The target is a peptidase S9 prolyl oligopeptidase catalytic domain-containing protein from Pseudomonadota.

Target sequence: MDQFGADAWGSWYLGEGGDYFWLEAFPAILQSARDLCGGGGALYCWGSSMGGYASILHGTLNRARAIYANVPQTRLLGSTYSETSMKRFFEPIFGESEDRRYNDLRSLFKAPRKTTYFLCFNQLESGDYFAEQGLRFINHLQATGNKFYLEVRPTDAHGKNHGITETIRLFNKYR

Starting minibinder sequence: MEFDIRFTPVPLSALIDYDGDTAEILEEDADENDVQVFRVELAGTTLFALSIREKGSTDPFDDKLVLVPPS

Predicted structure:
Amino acid sequence: MDQFGADAWGSWYLGEGGDYFWLEAFPAILQSARDLCGGGGALYCWGSSMGGYASILHGTLNRARAIYANVPQTRLLGSTYSETSMKRFFEPIFGESEDRRYNDLRSLFKAPRKTTYFLCFNQLESGDYFAEQGLRFINHLQATGNKFYLEVRPTDAHGKNHGITETIRLFNKYR
Amino acid sequence: MEFDIRFTPVPLSALIDYDGDTAEILEEDADENDVQVFRVELAGTTLFALSIREKGSTDPFDDKLVLVPPS
């Protein structure tokens, strides 16, 4: 198991106690990667599940050209997923903070962005996943004029749908 | 910036645990692209960065930088 910060469940690539460490850490990583690799290329993010949440959040805030998110969470606290199993992991992220904008990724979208979103959902996942994490988010992207490609598979698995190689080919074809 | 960030070059196969791709799939992509993979470490967290350049491209903005947070 890879460690992510001080606790594998402690940050969801955002932070703890309302101290949103990853909002600053991610741009720092991006800048360092650009310095190392010669700097000219467009940013892309690829992620699954928790990494899908992180890819949408940080990719959007850092103006990625395209983002691939496989079975992402798009709402943490207040979802069926949170209330039935994950609340003890999501609550510490926010603590007593009044700033809960990033609890719901819809907060990132008030107008069209240039980023293109490639979204993959598994329709039959338990806990109302497709409705609460998928359709609710997609409806908001549509209402705010944001561009997406959508794949919905009729399966109950929370598994990988595309590898990173195939995702790169999607980025090239449909960006 | 007060972040201690370490980039370590790694083989493409290091991504198998992250995204589940096989080395065979990554090798097919390498036929068309020059791919560099780095393990990125910060504050006990690991993620990956990929630098991807299409073979034959002369435009530096054709490069892709892909950041892969773990799932």

Every structure here is predicted, and every effect on binding is computed from the modelled interface rather than measured.

## Mutant 1: L42F

The starting design is the first baseline. Its strand residue L42 rests against the target's F21, W22 and I29. Replacing it with phenylalanine leaves predicted binding about the same, so L42 stays. The ring reaches target F4 and A25 but gives up I29, apparently an even trade.

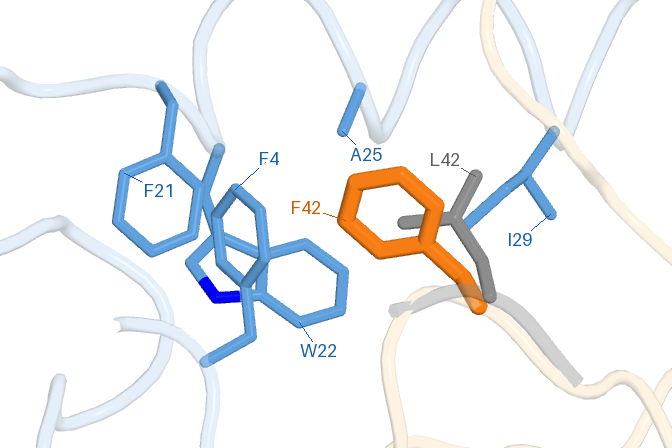
L42F near target F21, W22 and I29, with the old side chain in gray, the new one in orange and target residues in blue. In every panel, a dashed line is a polar contact in that particular model; the description keeps to bonds found in a majority of the models.

## Mutant 2: F7Q and L67M

On the binder's first strand, F7 covers target S32, A33 and L36. On its fourth, L67 meets target F26, L30 and L43. The two replacements are predicted to make little difference and are dropped. Q7 hydrogen bonds to target S32 and A33, perhaps offsetting the lost ring. M67 loses target L30 but keeps the backbone bonds to Y44 and W46.

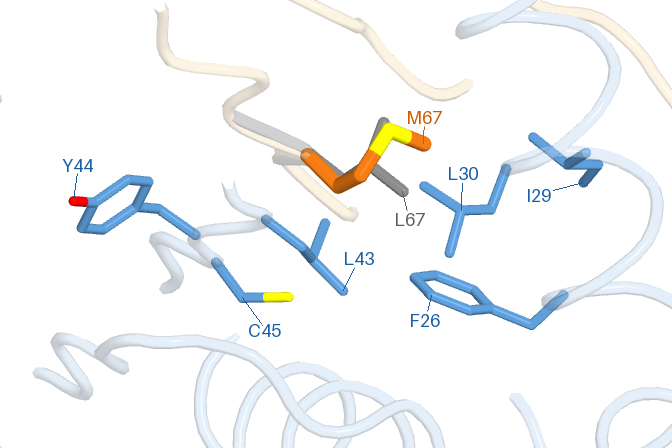
L67M among target F26, L30 and L43.

## Mutant 3: M1R and T45M

The binder's terminal M1 has no steady partner, while T45, on its third strand, touches target Y13 and W22. This mutant is predicted to strengthen binding and becomes the baseline.

R1 forms salt bridges with target D19 and E24, and the longer M45 reaches target M1, F4, F21 and W22. Next door, binder T46 gains a backbone bond to target M1. Charge pairing and broader nonpolar contact may both help, but their shares cannot be separated.

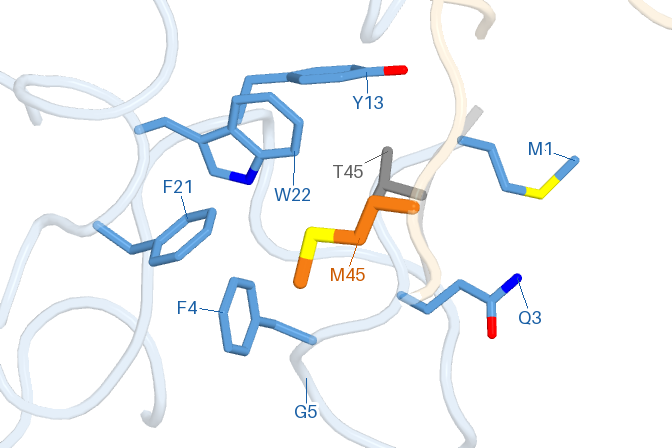
T45M with target M1, F4, Y13, F21 and W22.

## Mutant 4: G44H and V66W

The binder's loop residue G44 grazes target Q3, and V66, on the fourth strand, lies against target Y44. Predicted binding weakens sharply, so the baseline stands. The mutant cannot be placed reliably on the target, leaving no contacts to interpret. Either bulky side chain might be responsible.

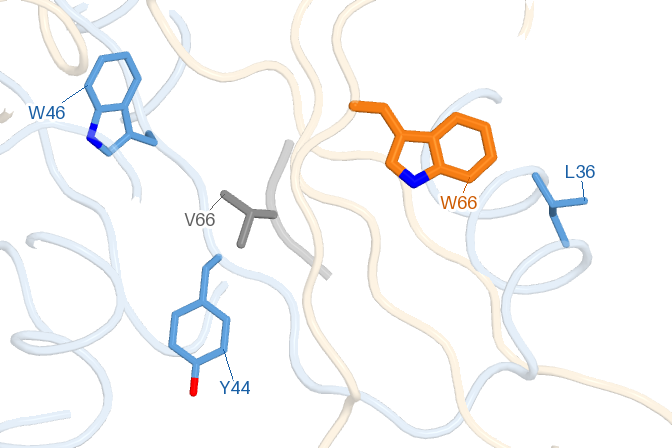
V66W laid onto the baseline's pose, with target L36, Y44 and W46.

## Mutant 5: L47Y and P70W

Binder L47, on the third strand, contacts target Y13, W22 and I29. In the tail, P70 touches target M1 and bonds through its backbone to Y13. With both made aromatic, predicted binding holds steady, and neither replacement is kept. Y47 adds target F26, while W70 retains only the backbone bond, so the extra bulk seems to buy little.

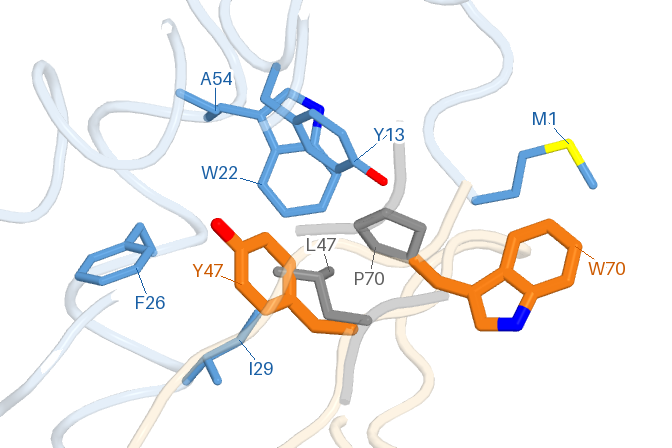
L47Y and P70W with target Y13, W22, F26 and I29.

## Mutant 6: L65I

L65, on the binder's fourth strand, touches target A33 and pairs with the backbone of A42 and Y44. Isoleucine is predicted to bind about equally well, and leucine stays. I65 adds contacts with target R34 and G41 while preserving the strand pairing, which may matter more than how the side chain branches.

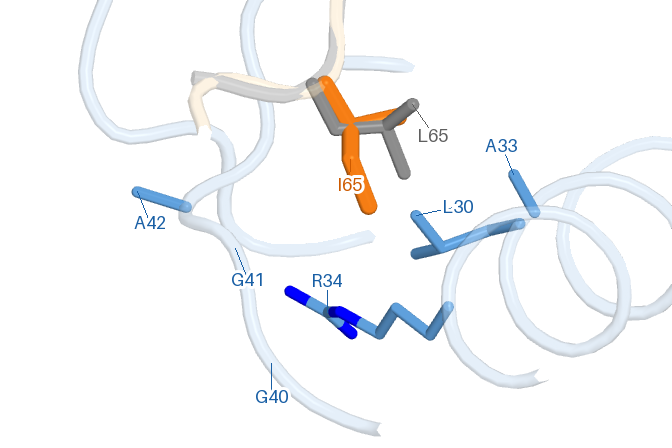
L65I beside target A33, R34, G41 and A42.

## Mutant 7: D29E and L47M

On the binder's second helix, D29 touches target T165 and forms a salt bridge with R169. Binder L47 sits against target Y13, W22 and I29. The prediction is essentially unchanged, and the baseline remains. E29 loses the salt bridge, hinting that it is dispensable, while M47 finds nonpolar partners in target F26 and I29.

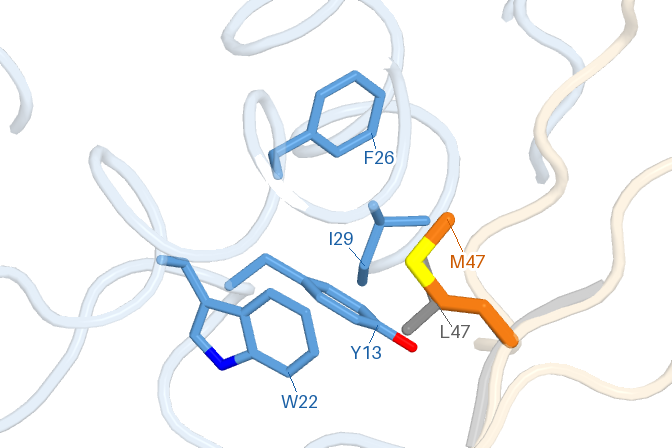
L47M with target Y13, W22, F26 and I29.

## Mutant 8: G44L

Here binder G44, in light contact with target Q3, is replaced alone. Leucine is predicted to weaken binding greatly and is rejected. As with the mutant carrying histidine here, no dependable binding arrangement emerges. The loop probably needs glycine's small size or its access to unusual backbone angles.

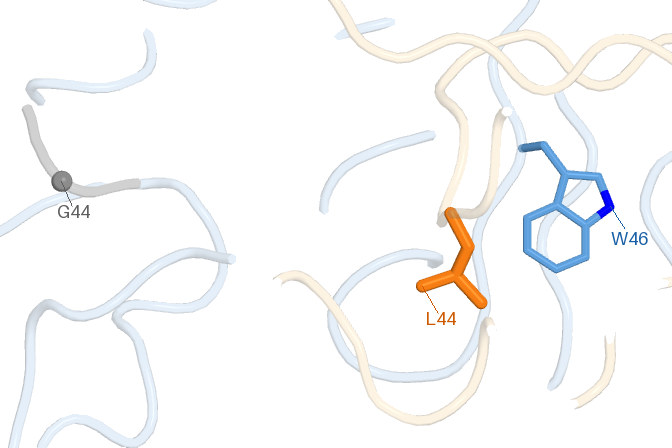
G44L laid onto the baseline's pose, with target W46.

## Mutant 9: Y18I and R53N

Binder Y18 lies in a loop without a lasting target contact, while strand residue R53 hydrogen bonds to the backbone of target C37. Modelled binding hardly moves, and both replacements are set aside. I18 only brushes target W46 and N53 has no steady partner, suggesting that the lost bond contributes little.

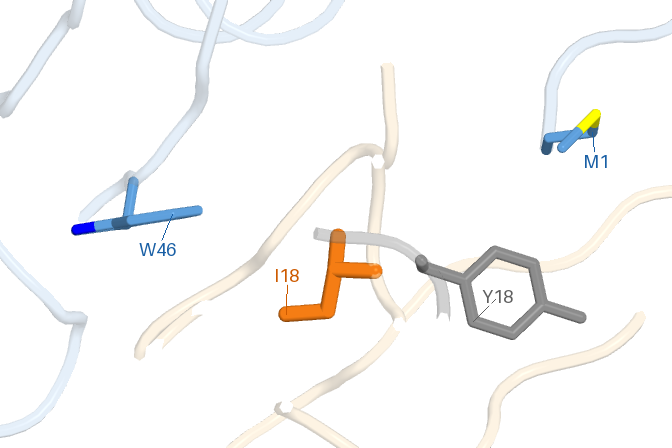
Y18I with target M1 and W46.

## Mutant 10: F3M and I5T

The binder's opening loop follows a target helix, with F3 against its F21, E24, A25 and A28, and I5 against its A28 and I29. Together these replacements are predicted to weaken binding severely, so neither carries forward.

M3 keeps the same partners, but T5 exchanges its nonpolar contacts for a hydrogen bond to target S32. Poorer hydrophobic coverage of the helix is a likely cause, though either replacement could contribute.

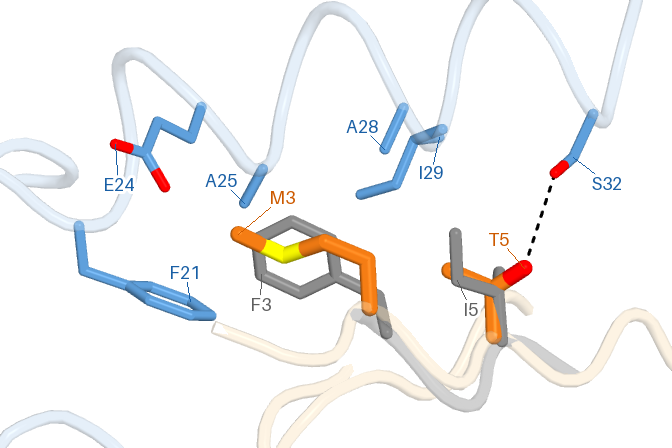
F3M and I5T along target F21, A25, A28, I29 and S32.

## Mutant 11: D29L

Binder D29, which meets target T165 and pairs with R169, now becomes leucine. Predicted binding strengthens, making this the new baseline.

L29 gives up the salt bridge and settles against target T165 and I168. Binder D21 also gains hydrogen bonds to the backbone of target I164 and T165. Leucine probably suits this partly nonpolar helix face better than an acid does, consistent with the lack of gain in the mutant carrying glutamate.

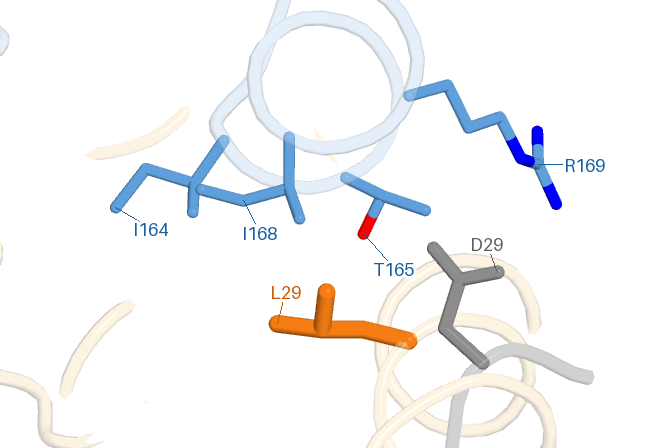
D29L beside target T165, I168 and R169.

## Mutant 12: L65I

This replacement returns on the new baseline, where binder L65 still contacts target A33 and pairs with A42 and Y44. No clear change in binding is predicted, so L65 remains. Isoleucine again adds target R34 and G41 and preserves the pairing, although some contacts elsewhere slip. Either side chain appears to fit.

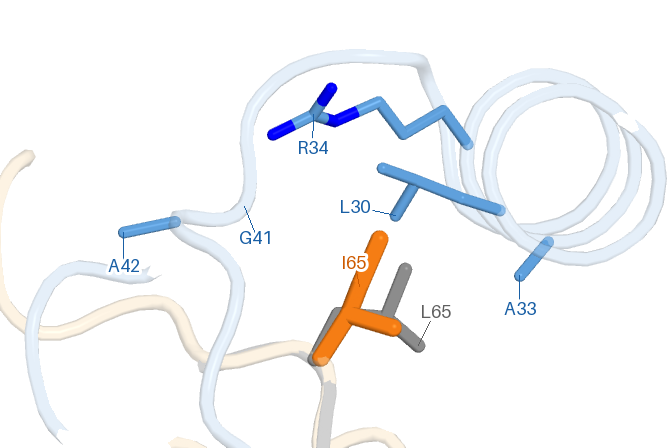
L65I with target A33, R34, G41 and A42.

## Mutant 13: L50A and L67S

On the binder's third strand, L50 touches target I164. Binder L67 nestles among target F26, I29, L30 and L43, with backbone bonds to Y44 and W46. The pair is predicted to weaken binding substantially and is discarded.

The binder shifts, A50 loses contact, and S67 merely skims target W46 without the strand pairing. Shrinking both leucines likely removes hydrophobic anchoring, which methionine at position 67 could still supply. Neither replacement is tested alone.

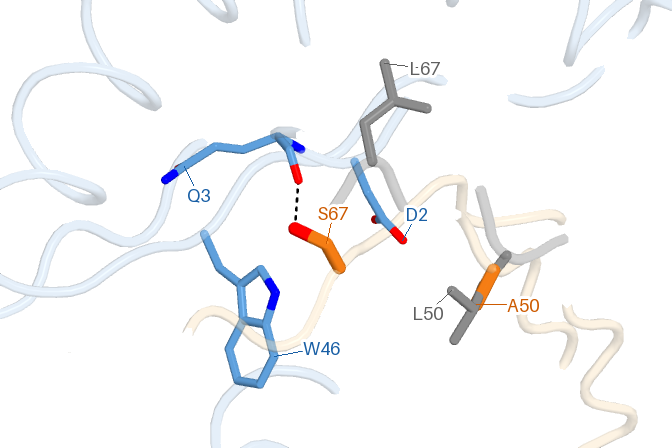
L67S and L50A, with the old binder laid onto the new pose and target D2, Q3 and W46 drawn.

## Mutant 14: D19T and D21N

In a binder loop, D19 hydrogen bonds to the backbone of target I164, and D21 bonds to both I164 and T165. Removing the two charges leaves predicted binding much as it was, and the baseline holds. T19 moves against target W46, while N21 keeps a bond to I164. New packing may balance the lost hydrogen bonds.

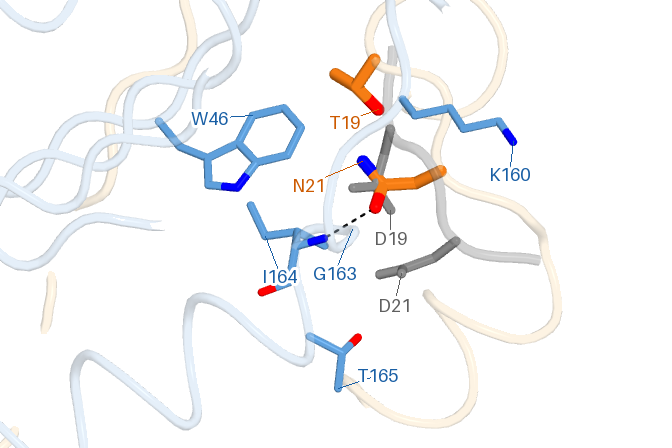
D21N and D19T with target W46, G163, I164 and T165.

## Mutant 15: P70R

The binder's tail residue P70 bonds through its backbone to target Y13. Arginine is predicted to neither strengthen nor weaken binding appreciably, so proline stays. The same bond persists, as it does with tryptophan, suggesting that the side chain matters little here.

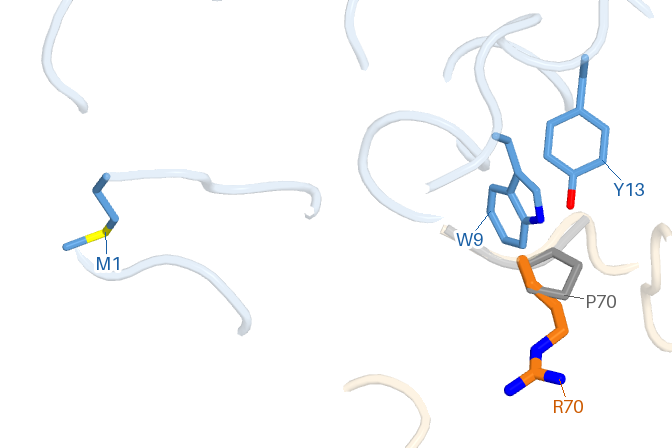
P70R with target M1, W9 and Y13.

## Mutant 16: D19T and P69S

Binder D19 contacts target G163 and I164, while P69, ending the fourth strand, touches target Y13, G51 and A54. These replacements are predicted to strengthen binding, and both are kept.

T19 lies against target W46 and I164, and S69 forms backbone hydrogen bonds with target W46 and S48. Unlike proline, serine has a backbone NH to donate, which plausibly extends the strand pairing. D19T brings no gain alongside D21N, but that does not isolate the role of either replacement here.

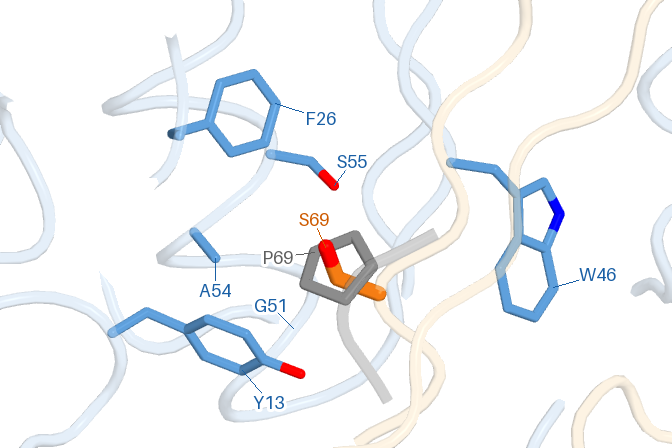
P69S with target Y13, W46, G51 and A54.

## What this target wants

The best design carries M1R, D19T, D29L, T45M and P69S, and is predicted to bind far more strongly than the start.

Final sequence: REFDIRFTPVPLSALIDYTGDTAEILEELADENDVQVFRVELAGMTLFALSIREKGSTDPFDDKLVLVSPS

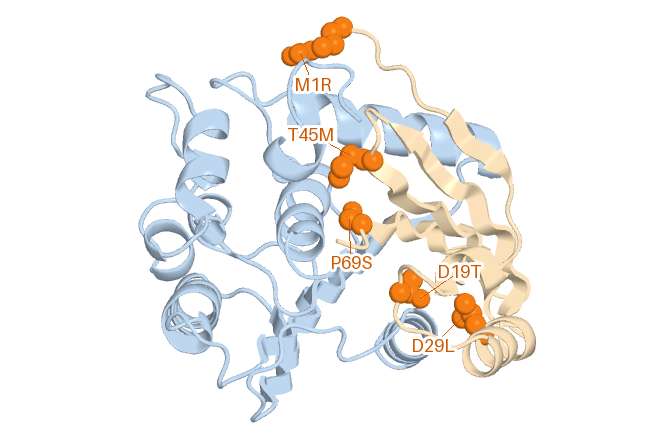
The final complex, with the target in pale blue, the binder in pale orange and side chains that differ from the start as orange spheres.

The predictions favor a binder strand whose positions 65, 67 and 69 pair with the target backbone from A42 to S48, with a sizeable nonpolar side chain at 67 and a free backbone NH at 69. They also favor hydrophobic cover for the target's helices: binder F3 and I5 along target E24 to I29, L29 against target I168, and L50 against target I164. Binder R1, beside target D19 and E24, is favored jointly with M45 near target W22, as is T19 jointly with S69.

Binder positions 42, 47, 65 and 70 accept the alternatives tried without predicted gain. The changes to avoid are a bulky residue in place of G44, and smaller or more polar side chains at the F3 and I5 pair or the L50 and L67 pair.